User: The target is the DNA-binding protein HU-alpha from Halomonadaceae: MRKPELAAAIAERADLSKDKASQVLNVILDEITGSVSDGKDVSLIGFGTFTVRERAARTGKNPQTGEPLTIPASKTVAFKPGKGLKDAVTK

The starting binder is this nanobody: EVQLAESGGGLVEPGGSLRLSCAASGRGFLILTMGWGRQAPGKQRELVATIGLWGSITYVDSVKGRFTISRDNAKNTVYLQMNSLKPEDTAVYYCNAVGKRSGGPREESWGQGTQVTVSS

Where do they meet?

Advisor: On a helical stretch of the target from Gln23 to Asp38, numbering each chain sequentially. The binder's CDR2 gathers around target Asp30, with Trp54 and Ser56 packing and hydrogen bonding there. In CDR3, Lys100 and Arg106 form salt bridges with target Asp38. All structures and outcomes here are computed, and none has been checked by experiment. Each variant is compared with the reference, the best design so far.

User: What does Gly55→Lys do in the binder's CDR2?

Advisor: Predicted stability is essentially unchanged, so the reference stays. The hydrogen bond to target Asn26 comes from the backbone, which lysine also supplies, and the side chain adds no contact.

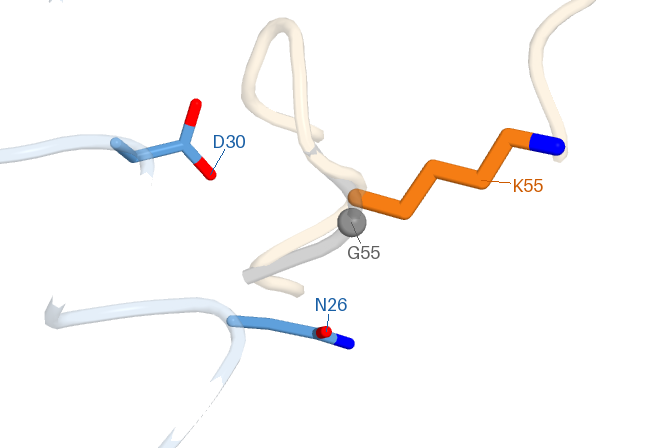
Gly55→Lys near target Asn26 and Asp30, with the old side chain gray, the new one orange and target residues blue. Only one of the repeated predictions is pictured each time, with dashes for its possible hydrogen bonds; only those that persist from model to model count as bonds in the text.

User: And Gly52→Asp/Ser56→Met/Gly103→Asp?

Advisor: This is predicted to destabilize the complex greatly, leaving no reliable pose. Methionine lacks the hydroxyl that Ser56 offers target Asp30, and binder Asp52 may repel that same carboxylate, though the replacements cannot be judged separately here.

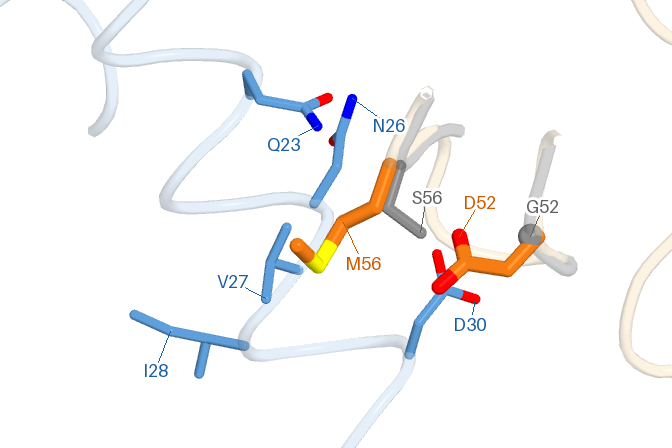
Ser56→Met and Gly52→Asp overlaid on the reference pose, near target Asn26, Val27 and Asp30.

User: What about Leu32→Tyr/Ser56→Asn/Ser102→Arg?

Advisor: Strong destabilization is predicted, with no dependable placement of the binder. Leu32 in CDR1 only grazes the target and Ser102 has no steady contact, so disturbing Ser56's fit against target Asp30 is a plausible but unproven cause.

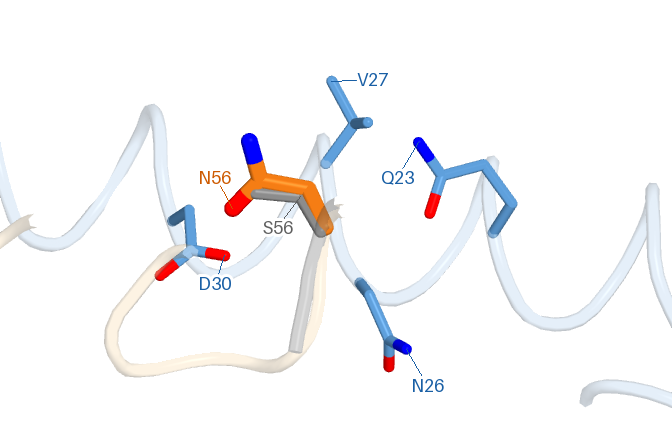
Ser56→Asn overlaid on the reference pose, near target Asn26, Val27 and Asp30.

User: How does Leu53→Val fare?

Advisor: It is predicted to destabilize the complex and is dropped. The backbone hydrogen bond to target Asp30 survives, so the contacts do not explain the loss.

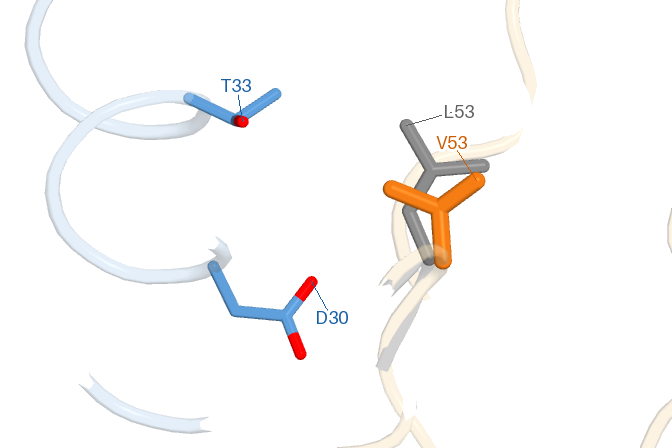
Leu53→Val beside target Asp30 and Thr33.

User: And Leu32→Phe/Gly52→Pro/Lys100→Arg?

Advisor: The prediction is a far less stable complex with no trustworthy pose. Arginine keeps the charge that suits target Asp38, but proline could distort CDR2, and phenylalanine adds bulk near target Thr33 and Ser37. Any of them could be responsible.

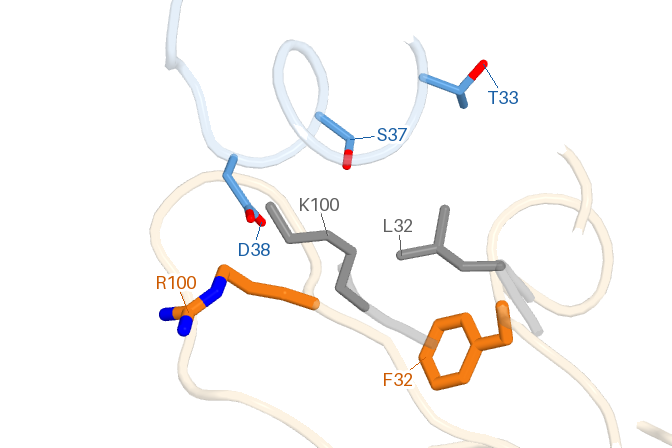
Lys100→Arg and Leu32→Phe overlaid on the reference pose, near target Thr33, Ser37 and Asp38.

User: What happens with Ser102→Tyr in CDR3?

Advisor: It is predicted to stabilize the complex and becomes the reference. Where serine has no steady contact, tyrosine packs against target Ser37, Gly39, Val52 and Lys75 and hydrogen bonds to target Glu54. A broad ring with a polar tip seems to suit this mixed surface, extending the interface onto the strands. Binder Gly103 also gains a backbone hydrogen bond with target Ser37, while binder Ser56 loses its packing on Asp30.

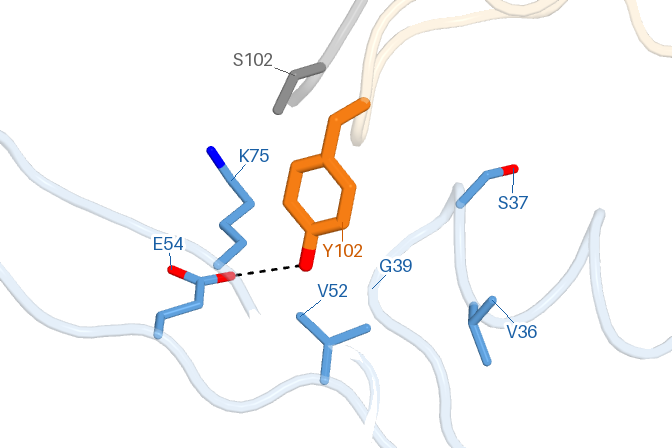
Ser102→Tyr among target Ser37, Gly39, Val52, Glu54 and Lys75.

User: And Ile57→Leu/Gly103→Lys/Gly104→Ala?

Advisor: Together they are predicted to stabilize the complex, and all carry forward into a new reference. Lys103 keeps the backbone bond to target Ser37, lies against Gly39 and forms a salt bridge with target Glu54, which binder Tyr102 now packs against too. Leu57 gives up a backbone hydrogen bond to target Gln23, binder Lys100 loses its bond to Ser37, and Ala104 only brushes target Asp38. The new charge pair is the likeliest benefit, but it is not isolated.

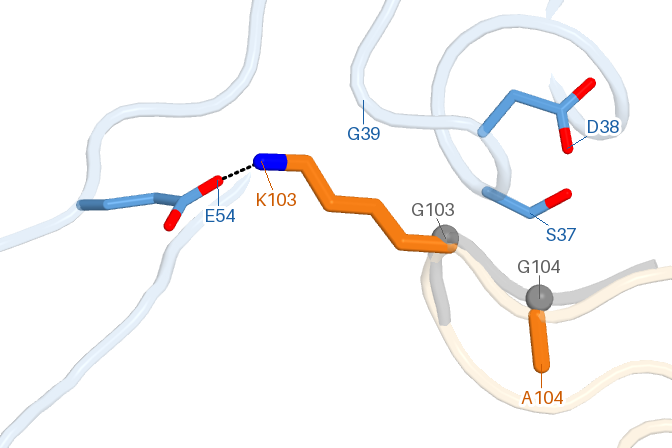
Gly103→Lys and Gly104→Ala near target Ser37, Asp38, Gly39 and Glu54.

User: What does Gly52→Arg do?

Advisor: It is predicted to destabilize the complex severely. Arginine forms a salt bridge with target Asp30, but the pose shifts: binder Leu53 and Trp54 lose their backbone hydrogen bonds to Asp30, and binder Gly55 loses its bond to Asn26. Binder Arg101 picks up contacts with target Gly34 and Asp38, apparently too little to repay the disruption of CDR2.

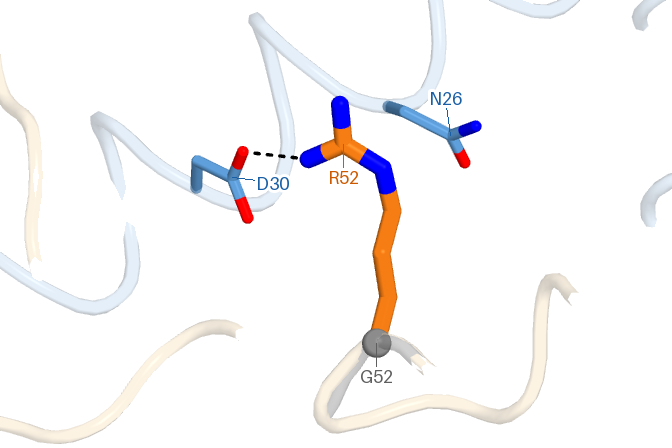
Gly52→Arg near target Asn26 and Asp30, with the old binder overlaid on the new pose.

User: How about Trp54→Phe/Lys103→Gly/Arg106→Lys?

Advisor: A large drop in stability is predicted. Phenylalanine still packs on target Leu29 and Asp30 but lacks the indole NH for bonding to Thr33. Gly103 loses all steady contact, including the salt bridge to target Glu54. Lys106 still pairs with target Asp38, while binder Lys100 no longer does. Both loops suffer, so the blame cannot be assigned.

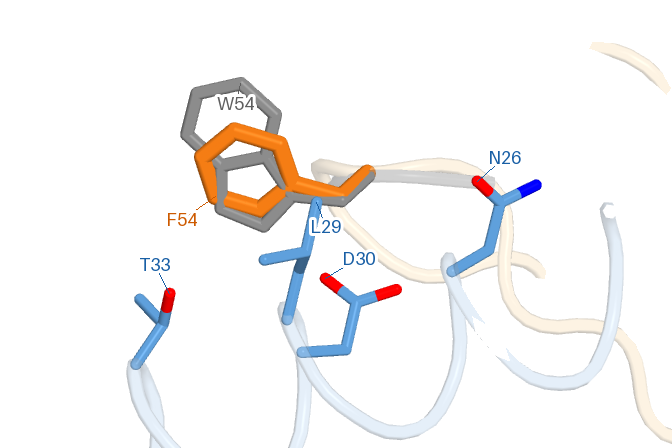
Trp54→Phe beside target Asn26, Leu29, Asp30 and Thr33.

User: And Gly52→Asp alone?

Advisor: By itself it is predicted to destabilize the complex sharply, with no reliable pose. Repulsion from target Asp30 is plausible, but since arginine also fares badly, this spot may accommodate charge of either sign poorly.

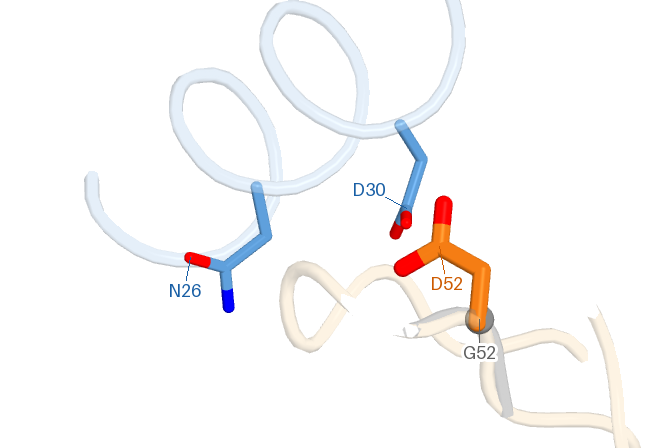
Gly52→Asp overlaid on the reference pose, near target Asn26 and Asp30.

User: What about Trp54→Ile/Ser56→Asn/Tyr102→Arg?

Advisor: The complex is predicted to be much less stable, and no convincing pose emerges. The variant removes the indole at target Thr33, the hydroxyl at Asp30 and the ring at the strands, probably weakening both loops' hold.

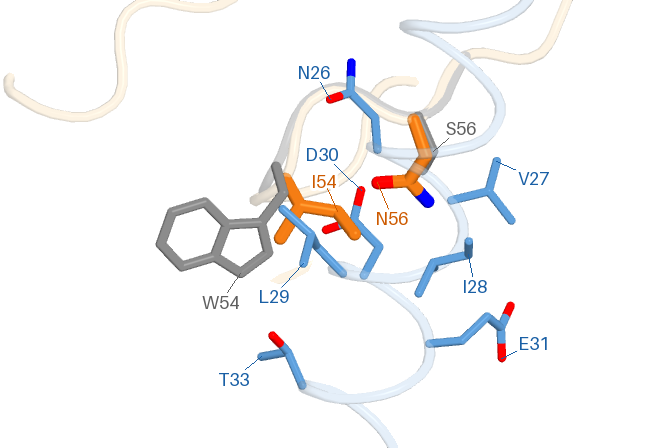
Trp54→Ile and Ser56→Asn overlaid on the reference pose, near target Asn26, Leu29, Asp30 and Thr33.

User: And Trp54→Phe/Ser56→Ala/Tyr102→Arg?

Advisor: Heavy destabilization is predicted. Phe54 and Ala56 still pack against the target helix, but their side chains cannot hydrogen bond to Thr33 or Asp30. Arg102 leaves tyrosine's patch and only grazes target Ala73, and binder Lys103 loses its contacts too, suggesting that it relies on the ring next door.

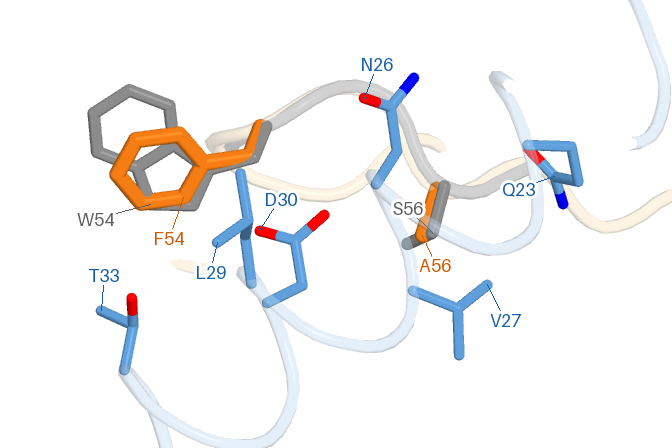
Trp54→Phe and Ser56→Ala near target Val27, Leu29, Asp30 and Thr33.

User: What comes of Leu32→Lys/Gly52→Leu/Leu57→Phe?

Advisor: Predicted stability hardly moves, and the reference stays. Leu52 packs on target Asp30 and Phe57 on Gln23, while Lys32 makes no steady contact. Lost backbone bonds from binder Trp54 to target Lys3 and binder Gly55 to target Asn26 may offset that packing. In this combination, binder position 52 tolerates an uncharged side chain, so size alone seems not to be its problem.

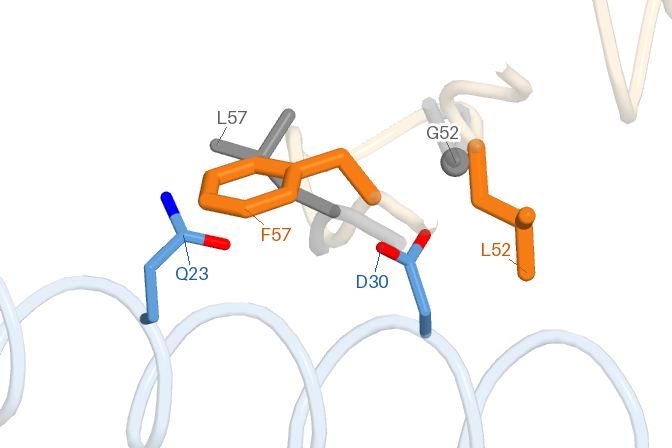
Leu57→Phe and Gly52→Leu beside target Gln23 and Asp30.

User: And Trp54→Ala/Ser56→Ala/Tyr102→Arg?

Advisor: This is predicted to destabilize the complex greatly. The alanines keep backbone bonds and packing at target Asp30, but the side-chain bonds to Thr33 and Asp30 disappear. Arg102 finds no steady partner, and binder Lys103 again loses its grip. Backbone contacts seem insufficient to make up for such losses.

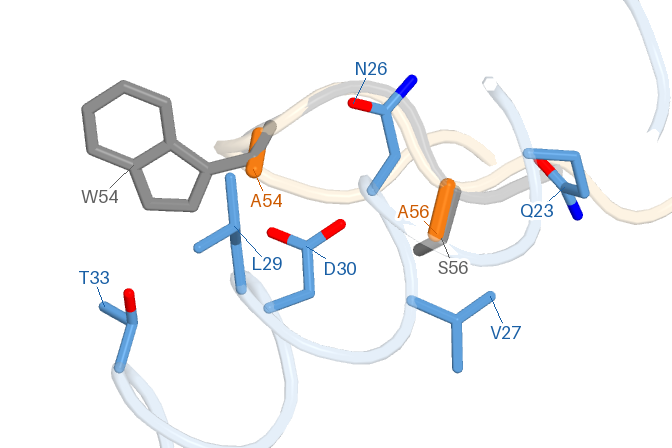
Trp54→Ala and Ser56→Ala near target Asn26, Leu29, Asp30 and Thr33.

User: How does Leu53→Ile/Ser56→Pro/Lys103→Gly fare?

Advisor: Predicted stability falls steeply, with no dependable pose. Proline has neither a backbone NH nor a hydroxyl to offer target Asp30, and Gly103 cannot form the salt bridge to target Glu54. Isoleucine, branched near the backbone like valine, may add to the cost.

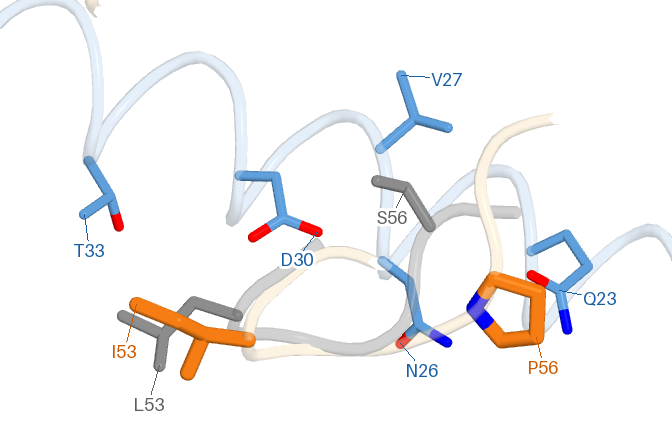
Ser56→Pro and Leu53→Ile overlaid on the reference pose, near target Asn26, Asp30 and Thr33.

User: What about Leu57→Tyr?

Advisor: It is predicted to leave stability about the same, so leucine stays. Tyrosine packs against target Gln23 and makes a backbone hydrogen bond to it, where leucine only brushes past. Extra contact at this edge apparently matters little.

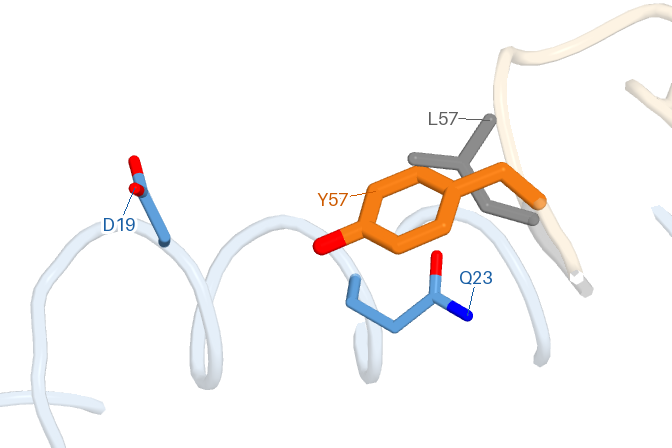
Leu57→Tyr near target Asp19 and Gln23.

User: And Gly52→Lys?

Advisor: It is predicted to destabilize the complex severely, leaving no reliable pose. Although lysine complements target Asp30 in charge, it fares like arginine and aspartate. A charged group here probably interferes with CDR2's hydrogen bonds around Asp30.

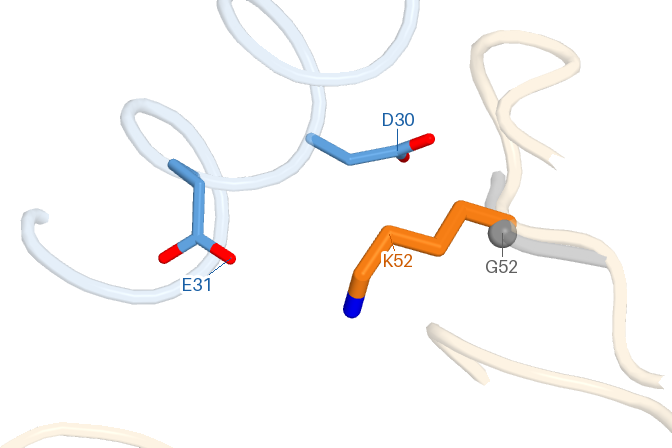
Gly52→Lys overlaid on the reference pose, near target Asp30 and Glu31.

User: Which design is best overall?

Advisor: The one carrying Ile57→Leu/Ser102→Tyr/Gly103→Lys/Gly104→Ala. It is predicted to form a far more stable complex than the starting binder, with moderate confidence in the interface.

Its sequence is: EVQLAESGGGLVEPGGSLRLSCAASGRGFLILTMGWGRQAPGKQRELVATIGLWGSLTYVDSVKGRFTISRDNAKNTVYLQMNSLKPEDTAVYYCNAVGKRYKAPREESWGQGTQVTVSS

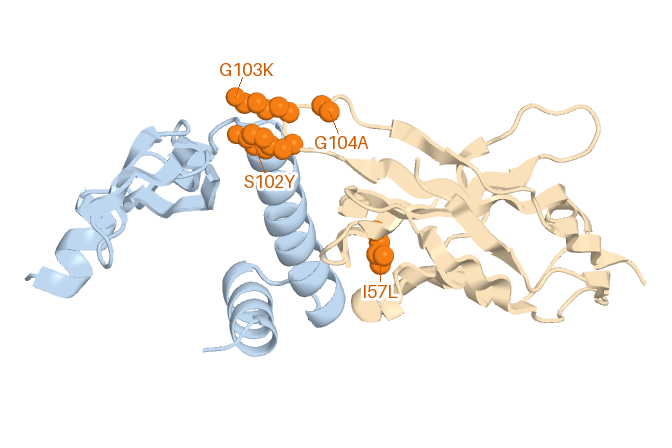
The whole final complex, with the target pale blue, the binder pale orange and side chains that differ from the start as orange spheres.

User: What does this target want from a binder?

Advisor: The predictions favor a CDR2 whose backbone hydrogen bonds to target Asp30 and Asn26, with leucine at 53, tryptophan at 54 to reach target Leu29 and Thr33, and a small hydroxyl at 56. In CDR3 they favor tyrosine at 102 against target Val52, Glu54 and Lys75, a positive side chain at 103 for Glu54, and positive ones at 100 and 106 for target Asp38. Tyr102 is the only gain shown in isolation; support for Trp54, Ser56 and the positive charges comes from contacts and combined replacements.

Binder positions 55 and 57 appear tolerant. The predictions argue against a charge at binder position 52, valine at 53, and combinations that strip away CDR2's side-chain hydrogen bonds along with CDR3's hold on the strands.